User: Which surface of the target does this nanobody cover? The target is a RelE/ParE family toxin from a type II toxin-antitoxin system.

Target sequence: MATVLLHPDVEKKLENLPNDIEDRIRSKLKEAGKNPDRHLKPLKGRDEYSLRIGKRRAIIYWNDQQDELRVLEIDTRDTVYQ

Starting nanobody: QVQLVESGGALVQPGGSLRLSCAASGFLSSDSPMRWYRQAPGKEREWVAGIASDGILKSYEDSVEGRFTISRDDARNTVYLQMNSLKPEDTAVYYCAARFKVGRYSYYDYWGQGTQVTVSS

Predicted structure:
């Protein structure tokens, strides 16, 4: 079980969402912390992972040595693109 | 009625440590997200750290990450802020807050009265 650390920018974005949407995203982030292997997919060509939350994605740095998921970005629309 | 009472603020030297407590009454702190804020003289209140009800989701403002740790003790209905490696810039009144969501787009925040932290040589 990993600690999930939200980047301040992510925290601010979540607080600006409708409360039900915010709650669903936070719940999915907690589930990813409980079982990262089942939820995180590696991103091609990057040292990061993605987490699907419905049609949205979060970009996560997974530090398995310290049992931490760092949520770096979240797309509050449908998808996260570069 | 909902009340939050902060304690543990003190005068400390740079590099020192303090643990702040936020005792909740009138609700279970495990049922609401809890946050710490601080306000330095002449500045706006700023968010410092947050913890979700189950303690898995945490967040920290950039300048305190790695130095401050938020935690909760459900048996005592209390949230803590452990502050290590304190700097003069951390001098502020520290407040805890509980957010109660009342609709899809609205919420009400309950605030404590604050506890003074002063970091000075």
């Amino acid at each position: 079980m990993a600690t999930v650390l939200l980047h301040p920018d992510v925290e601010k974005k979540l607080e600006n969402l409708p409360n039900d949407i915010e709650d669903r995203i936070r719940s999915k982030l907690k589930e990813a912390g409980k079982n990262p292997d089942r939820h995180l997919k590696p991103l091609k060509g990057r040292d990061e992972y993605s987490l699907r939350i419905g049609k949205r994605r979060a970009i996560i740095y997974w530090n398995d040595q310290q049992d931490e998921l760092r949520v770096l970005e979240i797309d509050t629309r449908d998808t996260v693109y570069q | 009625q909902v009340q939050l009472v902060e304690s543990g603020g003190a005068l400390v030297q740079p590099g020192g440590s303090l643990r702040l407590s936020c005792a909740a009454s009138g609700f279970l702190s495990s049922d609401s997200p809890m946050r710490w804020y601080r306000q330095a003289p002449g500045k706006e209140r700023e968010w410092v750290a947050g913890i979700a009800s189950d303690g898995i989701l945490k967040s920290y403002e950039d300048s305190v990450e790695g130095r401050f740790t938020i935690s909760r003790d459900d048996a005592r209905n209390t949230v803590y802020l452990q502050m290590n490696s304190l700097k003069p810039e951390d001098t502020a009144v520290y407040y805890c807050a509980a957010r109660f969501k009342v609709g899809r787009y609205s919420y009400y925040d309950y605030w404590g009265q604050g506890t003074q932290v002063t970091v000075s040589s």

Expert: It covers a strand edge, the neighbouring helices and a short loop. With each chain numbered sequentially, the binder's CDR2 pairs with the target backbone at Val4 and Leu6 and rests against Leu29 and Lys30. CDR1 meets target Glu11 and Glu15, while CDR3 covers Pro18 through Asp23. All structures and binding effects here are computed rather than measured, and may be mistaken.

User: What does binder Arg99 to Tyr do in the first round?

Expert: Arg99, in CDR3, only grazes target Glu15. The mutation is predicted to be very harmful. The variant has no reliable placement on the target, so its contacts are unknown, but losing a positive charge near an acidic surface may matter.

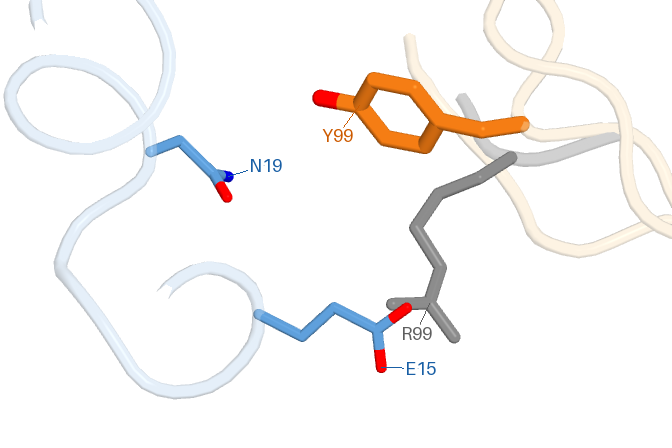
Arg99 to Tyr is overlaid on the earlier pose, with the old side chain gray, the new one orange, and target Glu15 and Asn19 blue. These views use one predicted model apiece and draw its polar contacts as dashes; the description keeps to bonds found in a majority of the models.

User: And Gly103 to Phe, also in CDR3?

Expert: Gly103 hydrogen bonds to target Asn19 through its backbone. This variant ranks far lower. No dependable complex emerges, perhaps because the loop needs a shape that glycine adopts most easily.

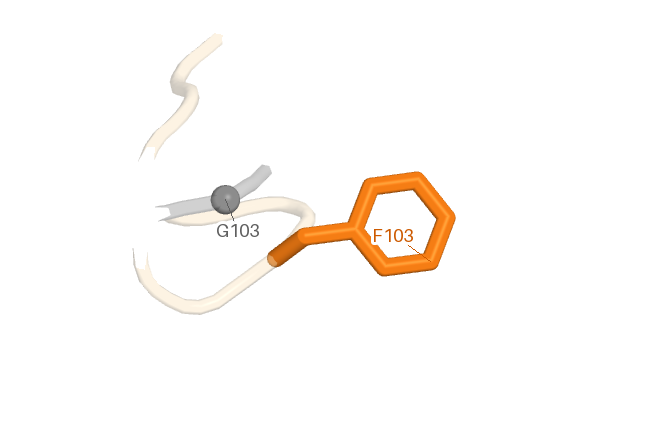
Gly103 to Phe is overlaid on the earlier pose, with no target residue near enough to draw.

User: What about Tyr107 to Lys?

Expert: Tyr107, in CDR3, has no lasting contact with the target. Lysine is predicted to be beneficial and enters the working design. It forms a salt bridge with target Glu22, lies against Asn19, and hydrogen bonds to Asn19 and the Leu17 backbone. A flexible, positive side chain probably suits this polar, acidic patch. Elsewhere, binder Trp47 leaves target Glu11, and binder Lys101 sits near the like-charged target Arg26.

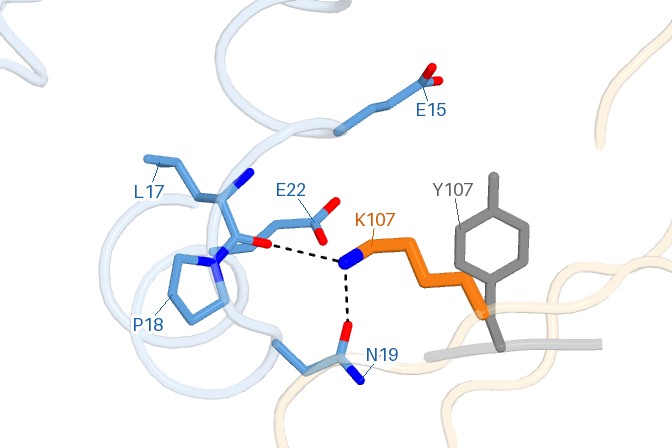
Tyr107 to Lys is shown with target Glu15, Leu17, Pro18, Asn19 and Glu22.

User: How does Arg99 to Tyr fare with Lys107 present?

Expert: Arg99 still just brushes target Glu15. The variant underperforms the working design in silico. Tyrosine hardly reaches target Glu15 and Glu22, and binder Leu57 loses contact with target Lys30. The ring seems to offer nothing in return for the lost charge.

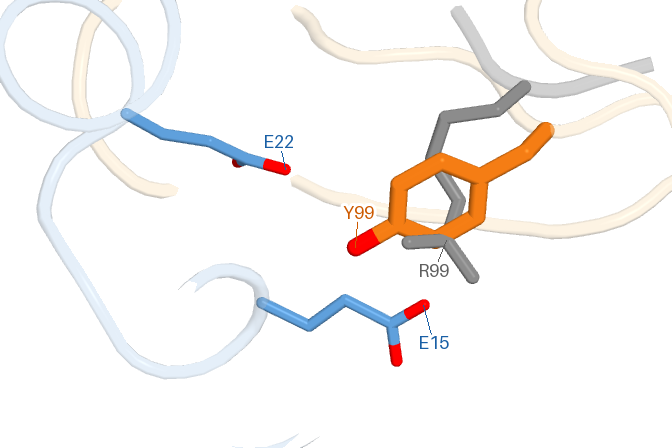
Arg99 to Tyr is shown beside target Glu15 and Glu22.

User: What happens with Arg104 to Phe?

Expert: This CDR3 arginine lies against target Pro18 and Asp20, forms a salt bridge with Asp20, and bonds to Asn19 through its backbone. The mutation is predicted to be strongly deleterious. The variant cannot be placed with confidence, and a plausible cause is that a nonpolar ring cannot pair with Asp20.

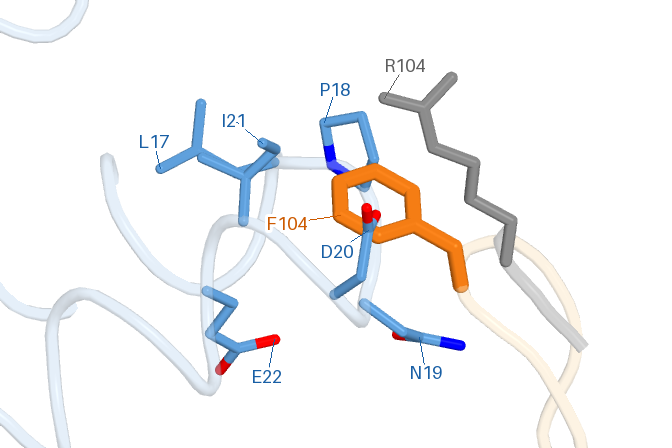
Arg104 to Phe is overlaid on the earlier pose, beside target Leu17 through Glu22.

User: And Ser59 to Tyr, in CDR2?

Expert: Ser59 sits against target Leu6 and Glu11. By the model, the variant is less likely to bind. Tyrosine touches the same residues, so the contacts do not explain this, though the site may prefer something small.

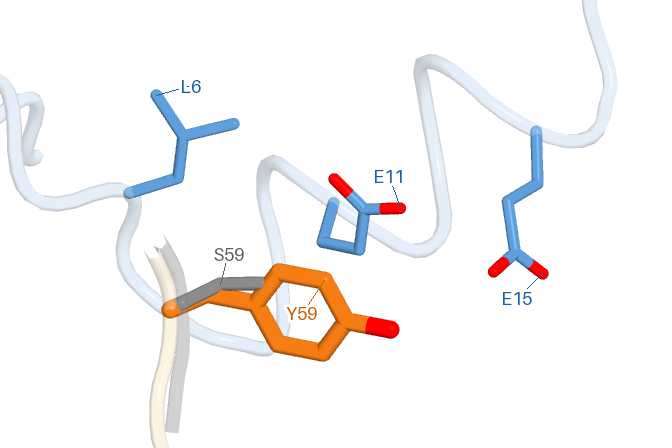
Ser59 to Tyr appears with target Leu6, Glu11 and Glu15.

User: What does Gly103 to Arg do?

Expert: Glycine contributes its backbone bond to target Asn19. Arginine ranks lower. That bond survives and binder Lys107 gains one to the target Glu15 backbone, but binder Trp47, Tyr60 and Arg104 lose their packing against target Pro8, Leu5 and Asp20, respectively. A side chain here may reshape the loop and shift the binder.

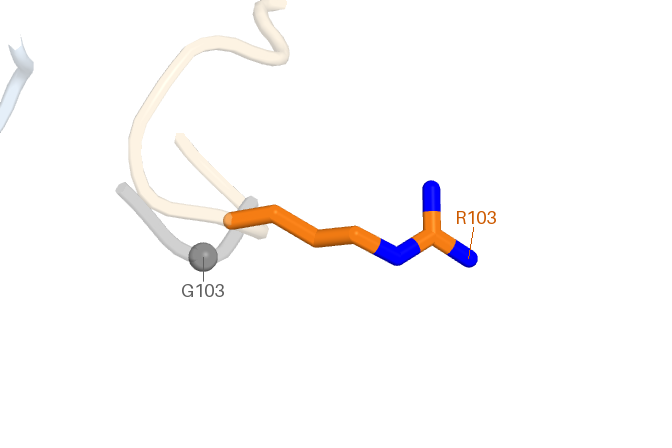
Gly103 to Arg is shown with no target residue within drawing range.

User: How about Arg104 to Lys?

Expert: Arg104 engages target Pro18, Asn19 and Asp20. The swap is predicted to be harmful. Lysine retains only the backbone pairing with Asn19. Charge alone appears insufficient, and arginine's reach and flat guanidinium group probably matter too.

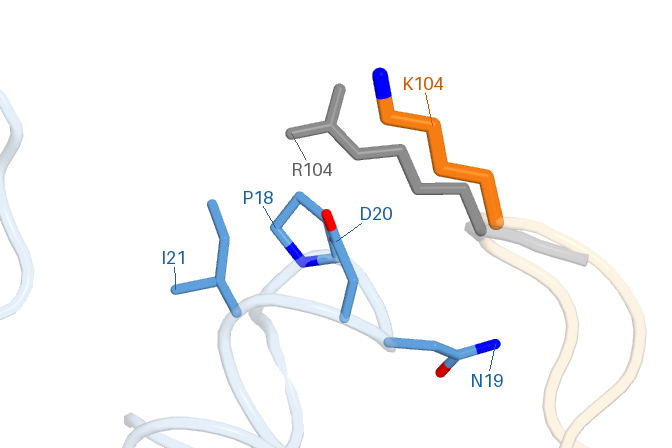
Arg104 to Lys appears with target Pro18, Asn19, Asp20 and Ile21.

User: What about Arg35 to His, in CDR1?

Expert: Arg35 forms salt bridges with target Glu11 and Glu15, despite the nearby positive Arg26. With histidine, the design is far less likely to bind, by the model. No trustworthy arrangement is found. Being shorter and mostly uncharged, histidine probably cannot bridge those glutamates.

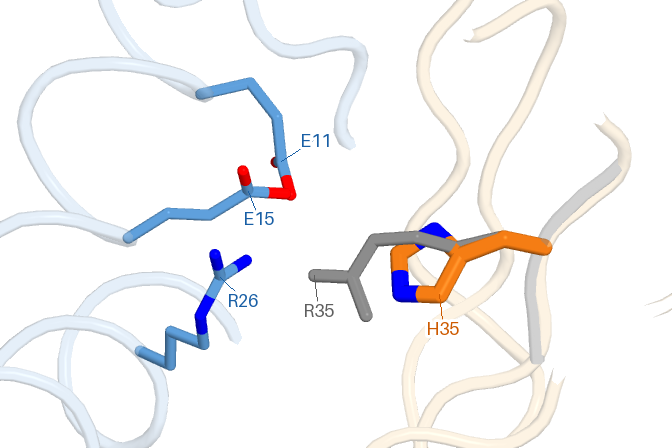
Arg35 to His is overlaid on the earlier pose, near target Glu11, Glu15 and Arg26.

User: And Lys58 to Val?

Expert: Lys58, in CDR2, pairs backbone to backbone with target Val4 and Leu6. The mutation is predicted to be neutral and is not kept. Valine preserves the pairing and adds contact with target Leu5, suggesting that the backbone does the main work here.

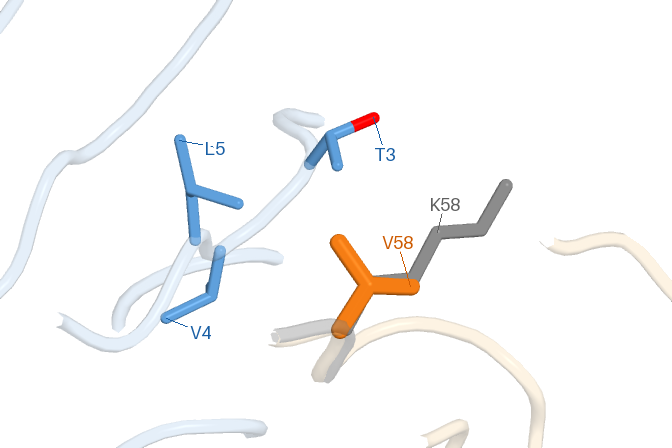
Lys58 to Val is shown alongside target Thr3, Val4 and Leu5.

User: What comes of Arg104 to Ala?

Expert: Arginine spans target Pro18 to Asp20, with its salt bridge at Asp20. Alanine underperforms in silico. As with lysine, only the backbone pairing with Asn19 remains, which points again to the arginine side chain.

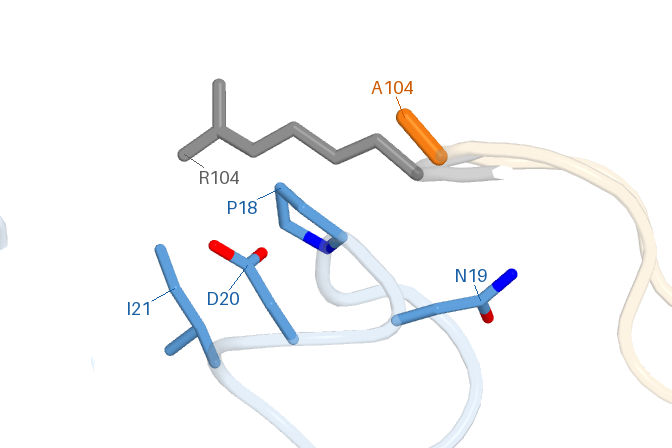
Arg104 to Ala is drawn with target Pro18, Asn19, Asp20 and Ile21.

User: And Ser106 to Ala?

Expert: The backbone of Ser106, in CDR3, hydrogen bonds to target Asn19. The variant ranks about level, and serine stays. Alanine makes the same bond, although binder Lys107 stops packing against Asn19. The hydroxyl looks dispensable.

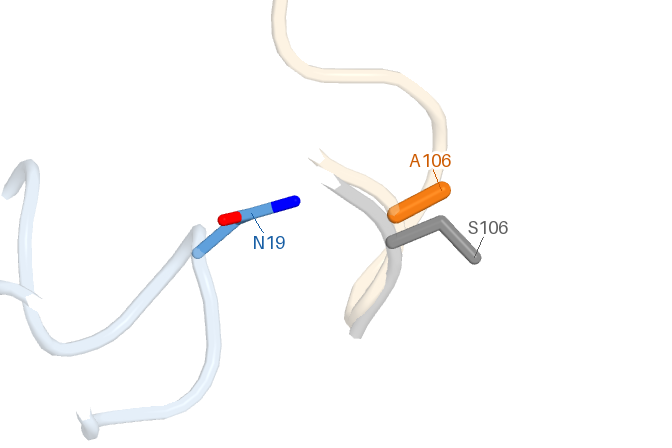
Ser106 to Ala appears beside target Asn19.

User: What does Ala52 to Ser do?

Expert: Ala52, in CDR2, only skims target Lys30. Serine outperforms it in silico by a wide margin and joins Lys107 in the working design. It too only skims Lys30, and binder Trp47 loses contact with target Pro8, so the contacts do not explain the gain. The hydroxyl might steady CDR2, but that is conjecture.

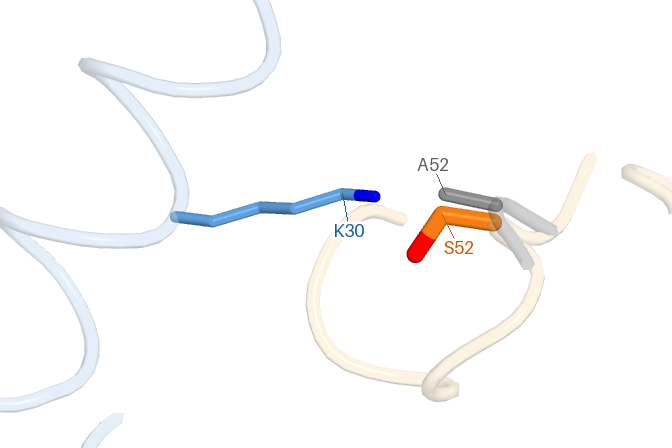
Ala52 to Ser is shown near target Lys30.

User: How about nearby Asp54 to Lys?

Expert: Asp54 rests against target Lys30 and forms a salt bridge with it. The reversal is predicted to be very harmful. Lys54 scarcely meets Lys30, and a new hydrogen bond from binder Ser53 to that residue apparently cannot compensate. Replacing attraction with like charges is the likely cost.

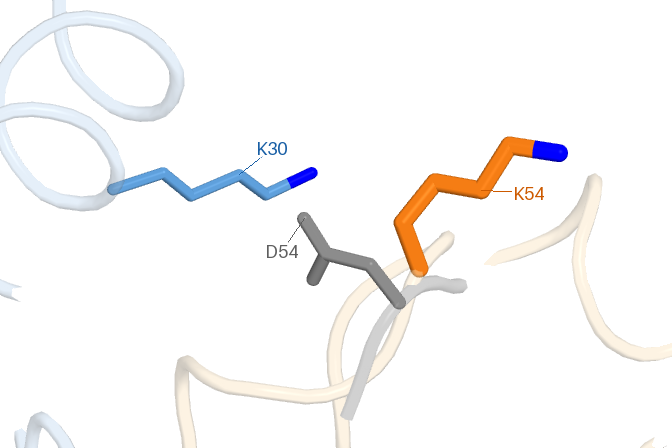
Asp54 to Lys is drawn with target Lys30.

User: And Leu57 to Phe?

Expert: Leu57, in CDR2, nestles among target Val4, Arg26, Leu29 and Lys30. Phenylalanine ranks much lower. It keeps those neighbours and adds Leu6, while binder Trp47 regains target Pro8 and binder Lys107 bonds to the target Glu15 backbone. However, binder Asp54 and Ile56 lose their packing against target Lys30 and Lys34, respectively. The ring may be too bulky, pushing CDR2 away from the helix.

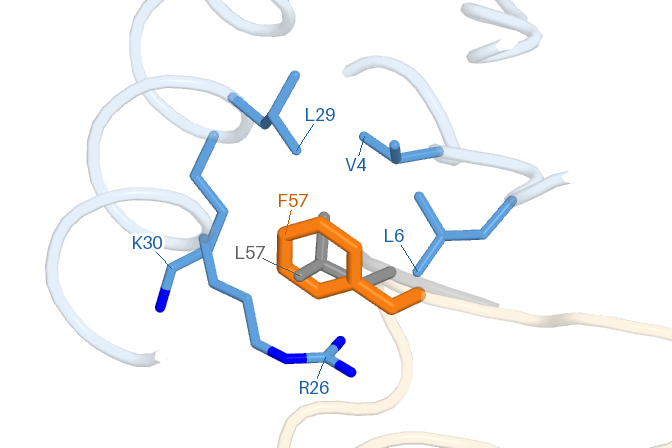
Leu57 to Phe appears among target Val4, Leu6, Arg26, Leu29 and Lys30.

User: What about Gly103 to Pro?

Expert: Gly103 still offers its backbone to target Asn19. Proline is predicted to be highly deleterious. The bond persists and binder Lys107 gains one to the target Glu15 backbone, but binder Arg104 no longer packs against target Asp20. Together with phenylalanine and arginine, this suggests that the loop relies on glycine's backbone freedom.

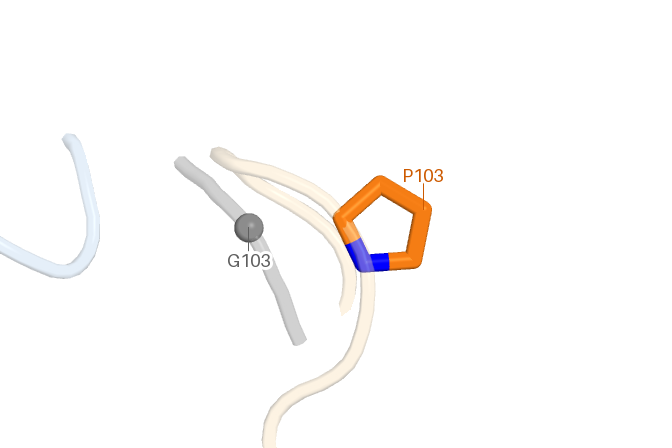
Gly103 to Pro is shown without target residues, as none lies close enough.

User: How does Lys101 to Asn fare?

Expert: Lys101, in CDR3, touches target Asn19 and forms salt bridges with Glu22 and Asp23, close to the positive Arg26. The mutation is predicted to be harmless, but is not adopted. Asparagine keeps only the Asn19 contact. Relief from repulsion by Arg26 may offset the lost bridges.

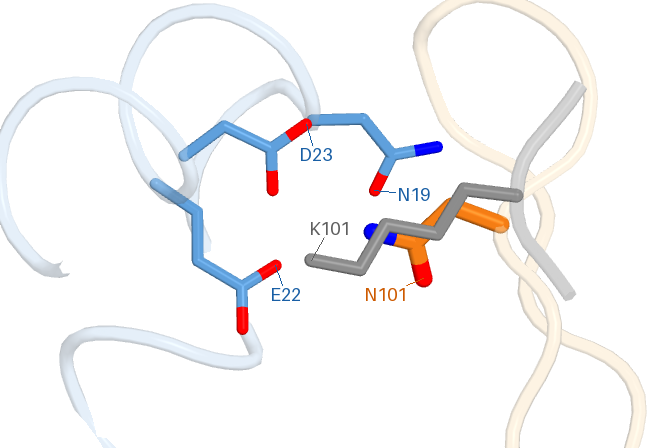
Lys101 to Asn is drawn with target Asn19, Glu22 and Asp23.

User: And Arg99 to Lys?

Expert: Arg99 has only its glancing contact with target Glu15. Lysine ranks about the same, so arginine remains. It forms salt bridges with target Glu15 and Glu22, while binder Trp47 regains target Pro8 and binder Ser59 loses its packing against target Glu11. Given the tyrosine rounds, positive charge may matter more here than any particular bridge.

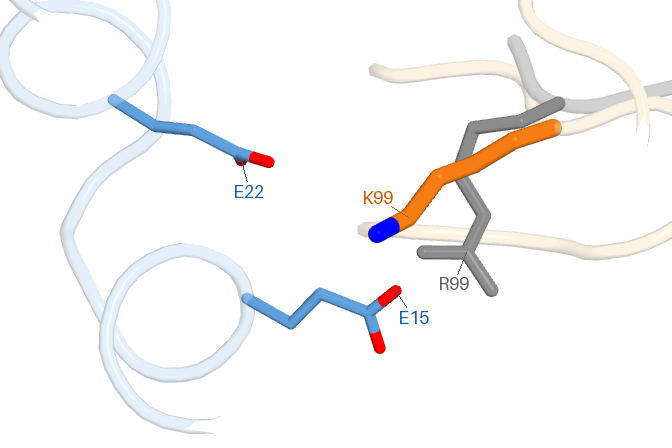
Arg99 to Lys appears with target Glu15 and Glu22.

User: What does Leu57 to Ile do?

Expert: Leucine contacts target Val4, Arg26, Leu29 and Lys30. This mutation is predicted to be neutral, leaving the working design unchanged. Isoleucine trades Leu29 for Leu6. The site seems to tolerate a new shape at the same size better than phenylalanine's bulk.

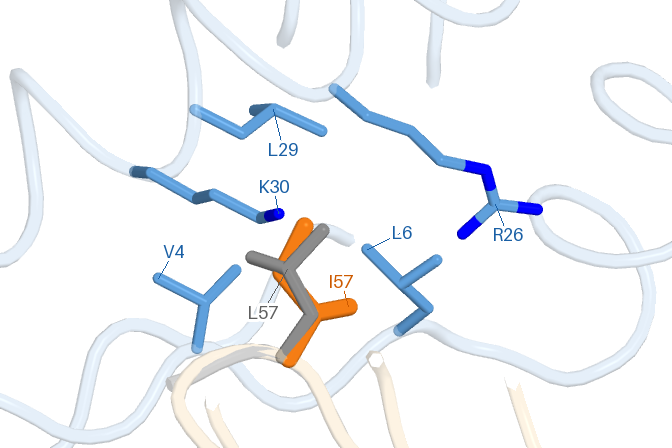
Leu57 to Ile is shown among target Val4, Leu6, Arg26, Leu29 and Lys30.

User: Which design is best overall?

Expert: The one carrying Tyr107 to Lys and Ala52 to Ser. It ranks far higher than the start, and its interface is predicted with confidence.

Final nanobody: QVQLVESGGALVQPGGSLRLSCAASGFLSSDSPMRWYRQAPGKEREWVAGISSDGILKSYEDSVEGRFTISRDDARNTVYLQMNSLKPEDTAVYYCAARFKVGRYSKYDYWGQGTQVTVSS

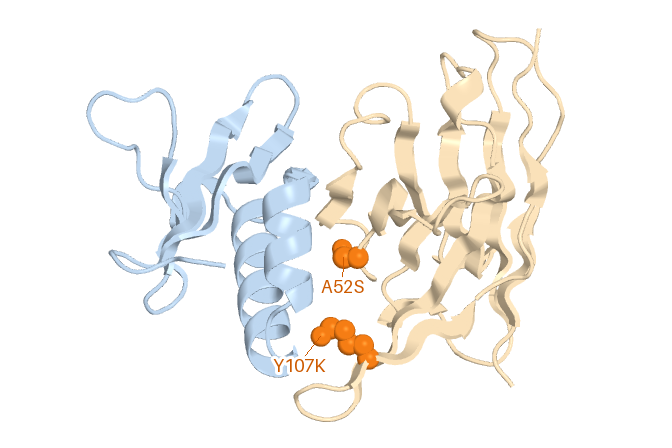
The whole final complex shows the target in pale blue, the binder in pale orange, and the changed side chains, Ser52 and Lys107, as orange spheres.

User: So what does this target want from a binder?

Expert: Along the strand, the predictions favor backbone pairing from binder Ile56 and Lys58 to target Val4 and Leu6, with some side chain freedom at 58. Beside it, they favor leucine or isoleucine at binder position 57, serine at 52 and 59, and an acidic Asp54 facing target Lys30. Framework Tyr60 and Glu65 also meet target Leu5 and Arg70, though no round tests them.

On the acidic side, they favor positive binder residues: Arg35 for target Glu11 and Glu15, arginine specifically at 104 for target Asp20, and arginine or lysine at 99. Lys107 is favored too, although in the final complex it retains only its hydrogen bond to target Asn19. That asparagine also holds the CDR3 backbone at Gly103, Arg104 and Ser106. Binder positions 101 and 106 are more forgiving, accepting asparagine and alanine, respectively.

The predictions argue against replacing binder Gly103 or Arg104, putting histidine at 35, reversing the charge at 54, or placing aromatic rings at 57, 59 or 99.